# Fitting a minibinder to a probable molybdenum cofactor guanylyltransferase

A phenylalanine on a strand near the target's N-terminus is the landmark of this site, which extends across nearby helices and loops. The target is a probable molybdenum cofactor guanylyltransferase from Chloroflexota, and the binder has 93 residues.

Target sequence: MKRWRGCRGYFTILEISSIVLAGGKSSRFGHDKVFKTVGDQNLLDLVINCVAPLSRETILVTASKNTLVQSNKYPELKTVIDVYPGKGPLGGVYTGLLTSKSSFNLVVASDMPFLNTELLHHMIQVSAGFDLVVPRIGGLVEPLHAIYAKSCLEPMAHLLRRNELSIHRLFPMVSTRYMEADEIERFDPEHLSFFNVNTRADLSKAKEIARGMER

Starting binder: MPAPKRKVSAKEFYKVALGLGRAQGRKSVREFRRLVKKLRKLKGPEERARFLRREAKKLAKKLPRVRFIYRPIASFSDEQAIEFAKTLIEEYQ

This is the structural model for those sequences.
């Protein structure tokens, strides 16, 4: 019978970075929606606390200095300002990928209070061999709940130079794995991961959903 | 072609498991706390390792959102399970 002596095992985790996109001034909530609360946490905290343990670093991409105030709360958080202001999500994702130290990156919006860690982990697990893994439900994609490899940088730079700003234009330019509804529903049967808070009605619904999850 | 992985210490793996458990809500936190409390009541490292793996298998079924953490714990070698159980006991507040 072997006894524990002198050997040390090691443990493994996935090598990825997380990129959180905080939107600009165009939100119908106004500029501070990420600080609105759902349950006992604000929207930004819910997102960061979900993705940070999955990754070696977490990068917050913002359009404004006001969001930078939250970086003191998270000493491991790196906050950067979008280098292509006014060029939509494409500029934000590009900025995050430029900053990232990882080949594969989880990209999420800052207004998704119900992210599912098992789904996110699965998306990372199936990302090898692809440049992009993106959910597609009923023909609708979720480009701000997706895995982007750094190999997307050159195609994105091409699109940015041409001012072709729809991020969907990237998908045929790279090796894209579409994750369909049946694969997603193995982990998240209600699609709660993709719920965004854009309006006061969305916030009220999010609070109702959060109360139900406490049971 | 597998996703990239990195080697980490037991303490670093613990921080990941704790953070993911907290992110998934109160039930996940309660089950993690209960696991550590029961580990502390066991006397030997081998008994702790067997208990840890057995409970991790149960928790992987019970807590699907963090199944990807508990399933590997259930498959730990004796050396890994002994080291991780020790880390849980020492680090958990």
């Amino acid at each position: 019978m072997k006894r524990w002596r002198g050997c040390r095992g090691y443990f493994t985790i996935l090598e990825i970075s997380s990129i959180v996109l905080a939107g600009g001034k165009s939100s119908r909530f106004g500029h501070d929606k990420v600080f609105k609360t759902v349950g006992d946490q604000n929207l930004l905290d819910l997102v960061i606390n979900c993705v940070a343990p999955l990754s070696r670093e977490t990068i917050l991409v913002t359009a404004s200095k006001n969001t930078l105030v939250q970086s003191n709360k998270y000493p491991e958080l790196k906050t950067v300002i979008d280098v292509y202001p006014g060029k939509g999500p494409l500029g934000g994702v590009y900025t995050g990928l430029l900053t990232s130290k990882s080949s594969f990156n989880l990209v999420v919006a800052s207004d998704m209070p119900f992210l599912n860690t098992e789904l996110l982990h699965h998306m990372i697990q199936v990302s090898a061999g692809f440049d992009l893994v993106v959910p597609r439900i009923g023909g609708l994609v979720e480009p701000l709940h997706a895995i982007y490899a750094k190999s997307c940088l050159e195609p994105m730079a091409h699109l940015l130079r041409r001012n072709e700003l729809s991020i969907h234009r990237l998908f045929p330019m790279v090796s894209t794995r579409y994750m369909e509804a049946d694969e997603i529903e193995r982990f998240d049967p209600e699609h709660l991961s993709f719920f965004n808070v854009n309006t006061r009605a969305d916030l009220s619904k999010a609070k109702e959903i959060a109360r139900g999850m406490e049971r | 072609m597998p996703a990239p992985k990195r080697k980490v210490s037991a303490k670093e793996f613990y921080k990941v498991a704790l953070g993911l458990g907290r992110a998934q809500g109160r039930k996940s936190v309660r089950e993690f706390r209960r696991l550590v409390k029961k580990l502390r009541k066991l006397k030997g490292p081998e008994e702790r390792a067997r208990f840890l793996r057995r409970e991790a298998k149960k928790l992987a079924k019970k807590l699907p959102r963090v199944r990807f953490i508990y399933r590997p714990i259930a498959s730990f070698s004796d050396e890994q399970a002994i080291e991780f159980a020790k880390t849980l006991i020492e680090e958990y507040q």

All structures and changes in binding here come from computation, not experiment. Each mutant edits the working design, meaning the best binder so far.

## 1. Arg65, Phe68 and Glu79 to Leu

Problem: What's the likely effect of these three leucine edits?

Solution: A large predicted loss in binding. Originally, binder Arg65 hydrogen-bonds through its backbone to target Thr117 and Glu118, while binder Phe68 rests against target Leu54, Thr117, Glu118 and His121. Binder Glu79 has no lasting contact. The mutant cannot be placed reliably on the target, and no single edit can be blamed.

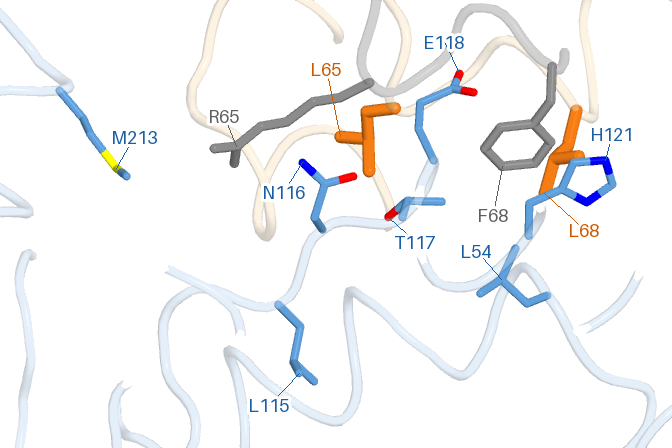
Phe68 to Leu and Arg65 to Leu, with old side chains gray, new ones orange, and target residues, including Leu54, Thr117 and Glu118, blue. Dashes in these pictures mark polar contacts in a single prediction; a bond that most other predictions lack is treated as absent in the text.

## 2. Val16 to Ile

Problem: Can you tell whether Val16 to Ile damages the interface?

Solution: No, it is predicted to benefit binding, and joins the working design. In the binder's first helix, valine only grazes target Pro53, whereas isoleucine packs against both Pro53 and Ile13. Its extra carbon probably fills a hydrophobic gap.

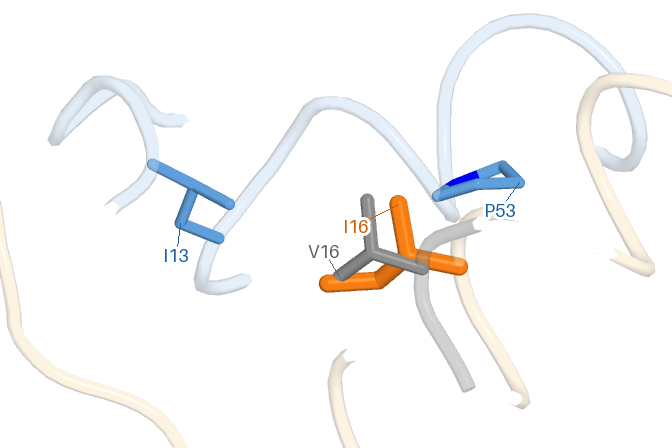
Val16 to Ile beside target Ile13 and Pro53.

## 3. Arg65 to His

Problem: Is the Arg65 to His mutant a poorer binder than the working design?

Solution: Yes, far poorer by prediction. Histidine in this loop hydrogen-bonds to target Asn116, but the backbone bond to target Glu118 disappears, as does binder Gln24's bond to target Leu115. Arginine may position the loop better.

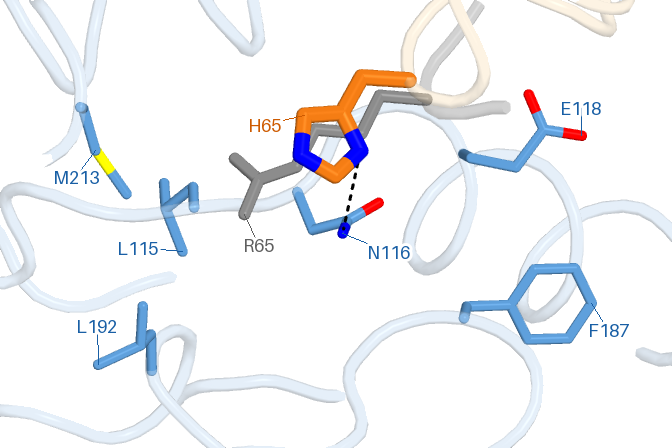
Arg65 to His near target Leu115, Asn116 and Glu118.

## 4. Lys5 to Glu

Problem: In your opinion, does Lys5 to Glu push affinity up or down?

Solution: Neither, the prediction suggests, so lysine stays. This strand position trades contact with target Leu14 for Thr12, and its charge seems to matter little.

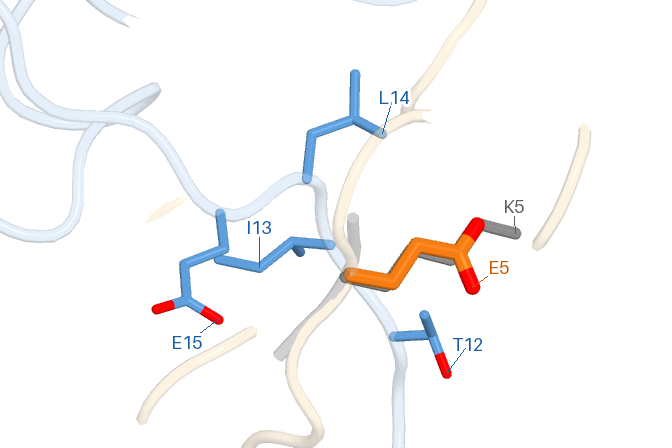
Lys5 to Glu alongside target Thr12 through Glu15.

## 5. Lys7 to Leu, Leu20 to Phe, Phe76 to Met

Problem: What are these edits likely to do together?

Solution: Predicted binding falls sharply. Binder positions 7 and 20 keep their partners, but Met76 only brushes target Phe11, where the loop's phenylalanine packed. Binder Phe13 and Ile16 also lose target Ile13. The hydrophobic cluster may loosen, though the responsible edit is unknown.

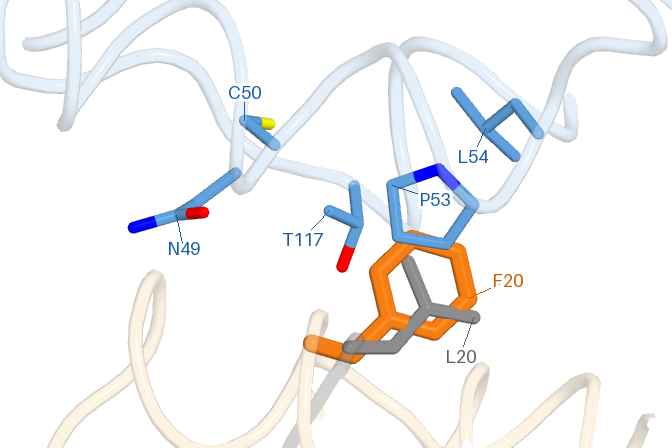
Leu20 to Phe by target Pro53, Leu54 and Thr117.

## 6. Pro4 to Tyr, Ile16 to Met, Pro64 to Tyr

Problem: Would you say this combination damages the interface?

Solution: Yes, modelled binding suffers greatly. Binder Tyr4 reaches new partners, including target Leu14, Ile124 and Gln125, while binder position 64 stays peripheral. However, binder Met16 loses target Pro53, and binder Leu20 and Gln24 shed contacts too. Added packing in one place apparently need not offset losses elsewhere.

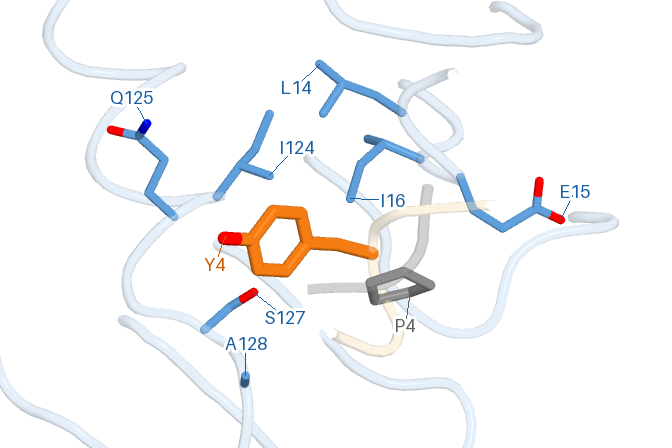
Pro4 to Tyr among target Leu14, Ile124 and Gln125.

## 7. Gly19 to Ala

Problem: Does Gly19 to Ala make a poorer binder?

Solution: Yes, it is computed to be poorer. Both residues merely skim target Asn49 and Pro53, but along the same binder helix, Phe13 and Ile16 lose target Ile13. The added methyl may nudge the helix out of position.

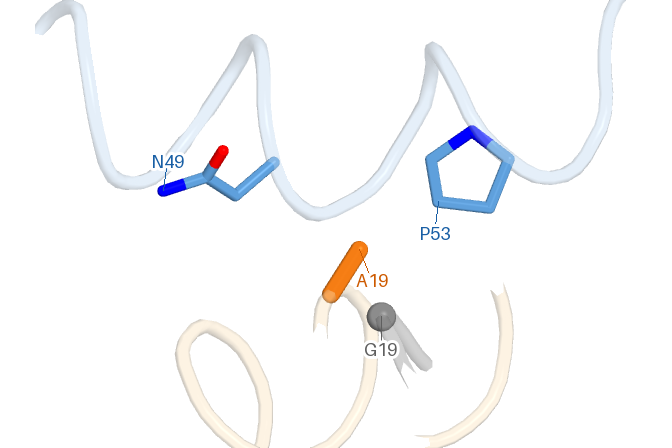
Gly19 to Ala opposite target Asn49 and Pro53.

## 8. Gln24 to Gly

Problem: Which way do you think Gln24 to Gly moves affinity?

Solution: Far down, by prediction. Glutamine hydrogen-bonds to the backbone of target Leu115 and lies against Thr117. Glycine does neither, and binder Leu20 also loses target Thr117. Glycine's flexibility may additionally weaken the first helix.

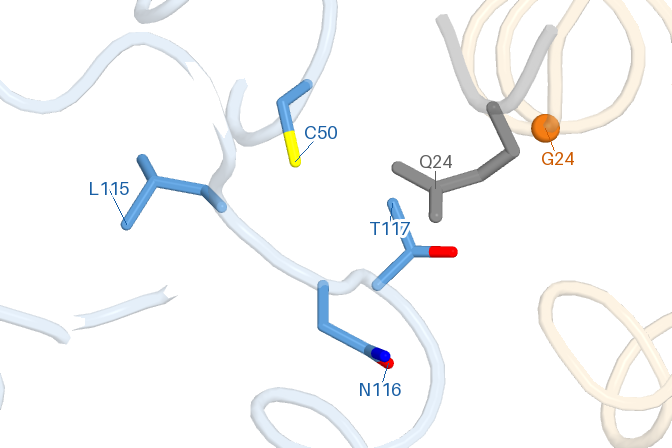
Gln24 to Gly near target Leu115 and Thr117.

## 9. Pro2 to Ser, Lys5 to Thr, Glu83 to Leu

Problem: What effect do you expect from these edits?

Solution: A predicted gain in binding, and all three carry forward. Binder Thr5 touches target Thr12 and Ile13 as well as Leu14. Binder Leu83 settles against target Gly9 and Phe11, which glutamate scarcely reached, while position 2 remains marginal. Threonine suits strands and leucine suits aromatic neighbors, but neither edit is tested alone.

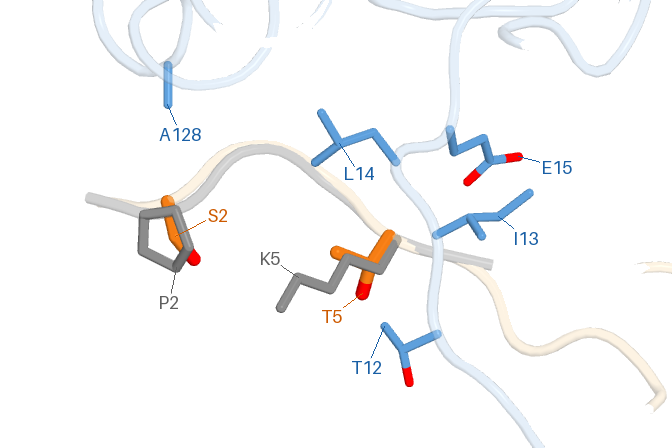
Lys5 to Thr and Pro2 to Ser with target Thr12, Ile13, Leu14 and Ala128.

## 10. Val66 to Asn

Problem: Does Val66 to Asn harm the interface?

Solution: Yes, predicted binding suffers badly. This loop valine only lightly touches target Thr117 and Glu118, yet with asparagine, binder Arg6, Leu20 and Ala23 lose contacts. Valine may support the binder's own fold in a way a polar amide cannot.

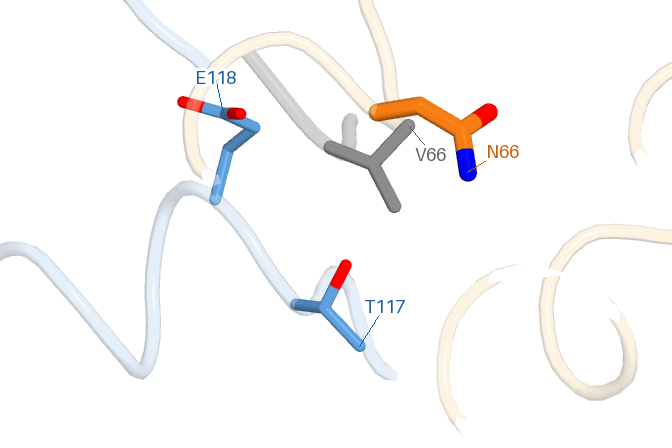
Val66 to Asn beside target Thr117 and Glu118.

## 11. Pro72 to Glu

Problem: Is the Pro72 to Glu mutant a poorer binder?

Solution: No, it is predicted to be better, and becomes the working design. Proline has no steady contact and glutamate just grazes target Thr12, so contacts explain little. Removing proline may steady the binder's fourth helix.

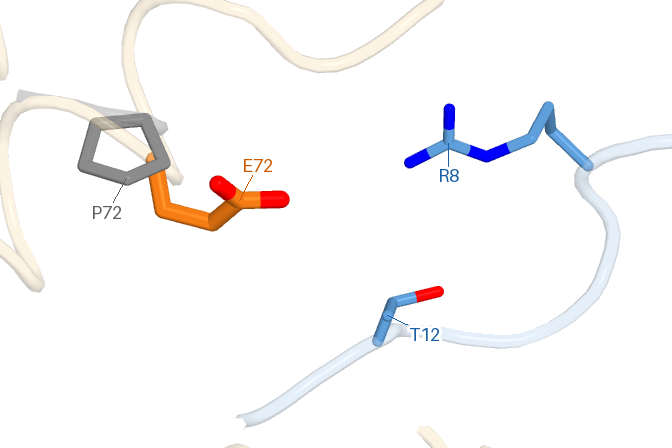
Pro72 to Glu with target Arg8 and Thr12.

## 12. Phe68 to His

Problem: Would you expect Phe68 to His to raise or lower affinity?

Solution: It lowers predicted affinity. Histidine adds a hydrogen bond to target Glu118 but gives up Leu54 and Thr117, and binder Arg65 loses its backbone bond to target Glu118. A polar bond seems a poor exchange for hydrophobic packing here.

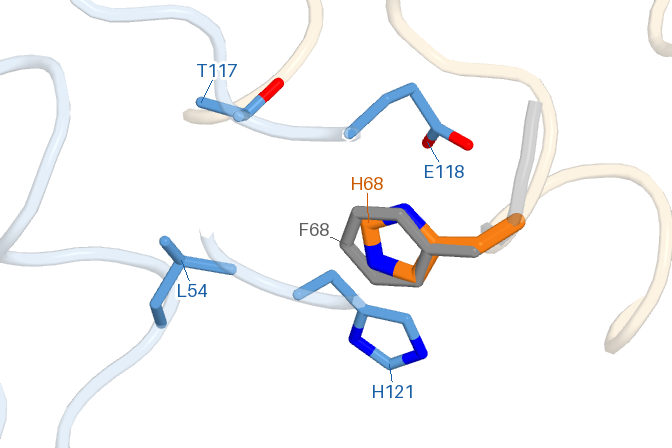
Phe68 to His amid target Leu54, Thr117, Glu118 and His121.

## 13. Ala3 to Ile, Phe68 to Arg, Gln80 to Val

Problem: What's the likely result of this trio?

Solution: A large loss in computed binding. Binder Ile3 gains partners, including target Leu14 and Phe104. Binder Arg68 hydrogen-bonds to target His121 but abandons Leu54 and Thr117, and binder Val80 cannot keep glutamine's bond to the backbone of target Tyr10. Either loss could contribute.

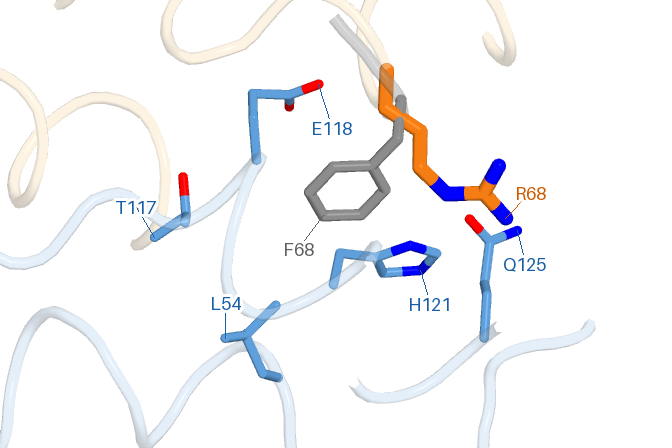
Phe68 to Arg near target Leu54, Glu118 and His121.

## 14. Phe13 to Val

Problem: Can you tell whether Phe13 to Val hurts the interface?

Solution: Yes, binding is expected to suffer. From the first helix, phenylalanine spans target Phe11 and Ile13. Valine keeps only Phe11, probably because it is too short to bridge them.

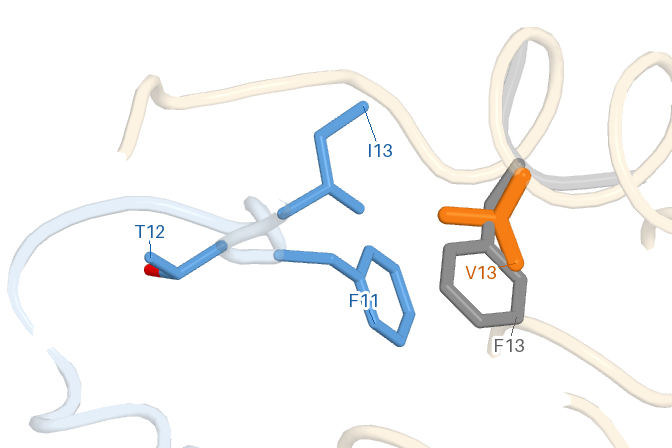
Phe13 to Val facing target Phe11 and Ile13.

## 15. Phe68 to Gln

Problem: Does the Phe68 to Gln mutant bind more poorly than the working design?

Solution: Yes, far more poorly in the prediction. Glutamine retains the backbone bond to target Glu118 but packs only against His121, and binder Arg65 again loses its bond to target Glu118. Histidine's milder loss suggests that a ring preserves some of the fit.

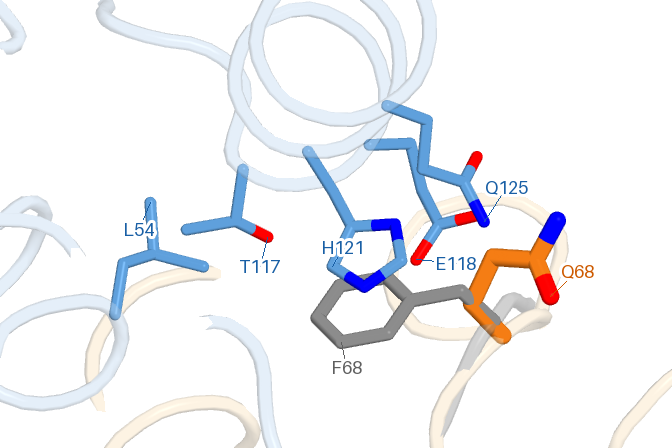
Phe68 to Gln by target Leu54, Glu118 and His121.

## 16. Phe13 to Asn

Problem: Does Phe13 to Asn send affinity up or down?

Solution: Down, as modelled. Like valine, asparagine keeps target Phe11 and loses Ile13. Binder Phe68 also slips off target Leu54. Since polar and nonpolar replacements both fall short, reach probably matters.

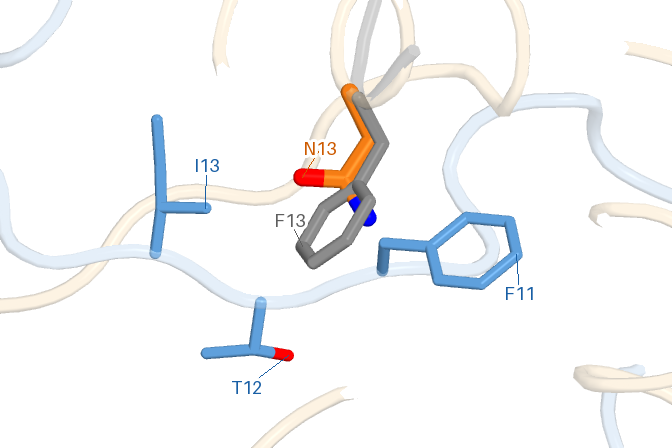
Phe13 to Asn beside target Phe11 and Ile13.

## 17. Glu79 to Thr

Problem: What's the likely effect of Glu79 to Thr?

Solution: A predicted loss in binding. Only a faint contact with target Gly9 disappears, which hardly explains it. Glutamate may suit the binder's fifth helix better, or be attracted to nearby target arginines.

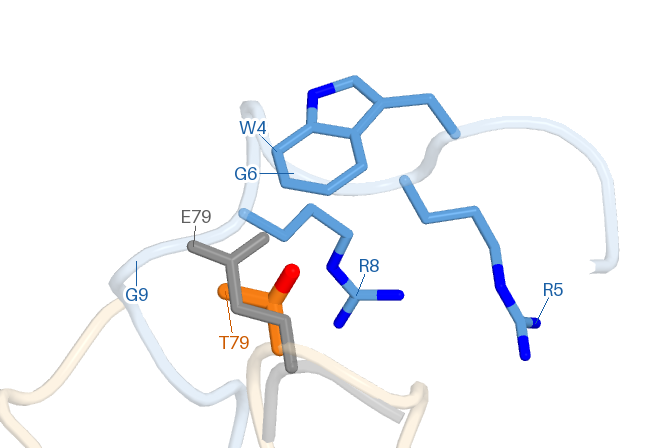
Glu79 to Thr near target Arg5, Arg8 and Gly9.

## What the predictions favor

The best design is mutant 11, carrying Pro2 to Ser, Lys5 to Thr, Val16 to Ile, Pro72 to Glu and Glu83 to Leu. It is predicted to bind far better than the start, with a confidently modelled interface.

Final binder: MSAPTRKVSAKEFYKIALGLGRAQGRKSVREFRRLVKKLRKLKGPEERARFLRREAKKLAKKLPRVRFIYREIASFSDEQAILFAKTLIEEYQ

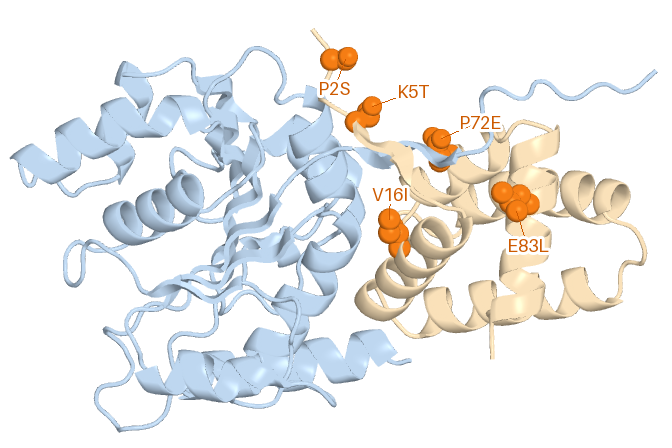
The final complex, with the target pale blue, the binder pale orange and changed side chains as orange spheres.

Along the target's strand, the predictions favor backbone pairing from binder Pro4, Arg6 and Val8, with hydrophobic cover over target Phe11 and Ile13. That cover calls for a large ring at binder position 13 and isoleucine at 16. Binder Thr5, Phe76, Gln80 and Leu83 also meet this strand, and Leu20 covers target Pro53 and Leu54, though their individual worth is untested.

Around target Leu115 to His121, the predictions favor binder Gln24 for hydrogen bonding, Arg65 and nonpolar Val66 in the loop, and a nonpolar aromatic ring at 68. At the binder's margins, they prefer glycine at 19 and glutamate at 72 and 79. They argue against shrinking the aromatic anchors, trading their packing for polar bonds, or assuming that a residue with little target contact is free to change.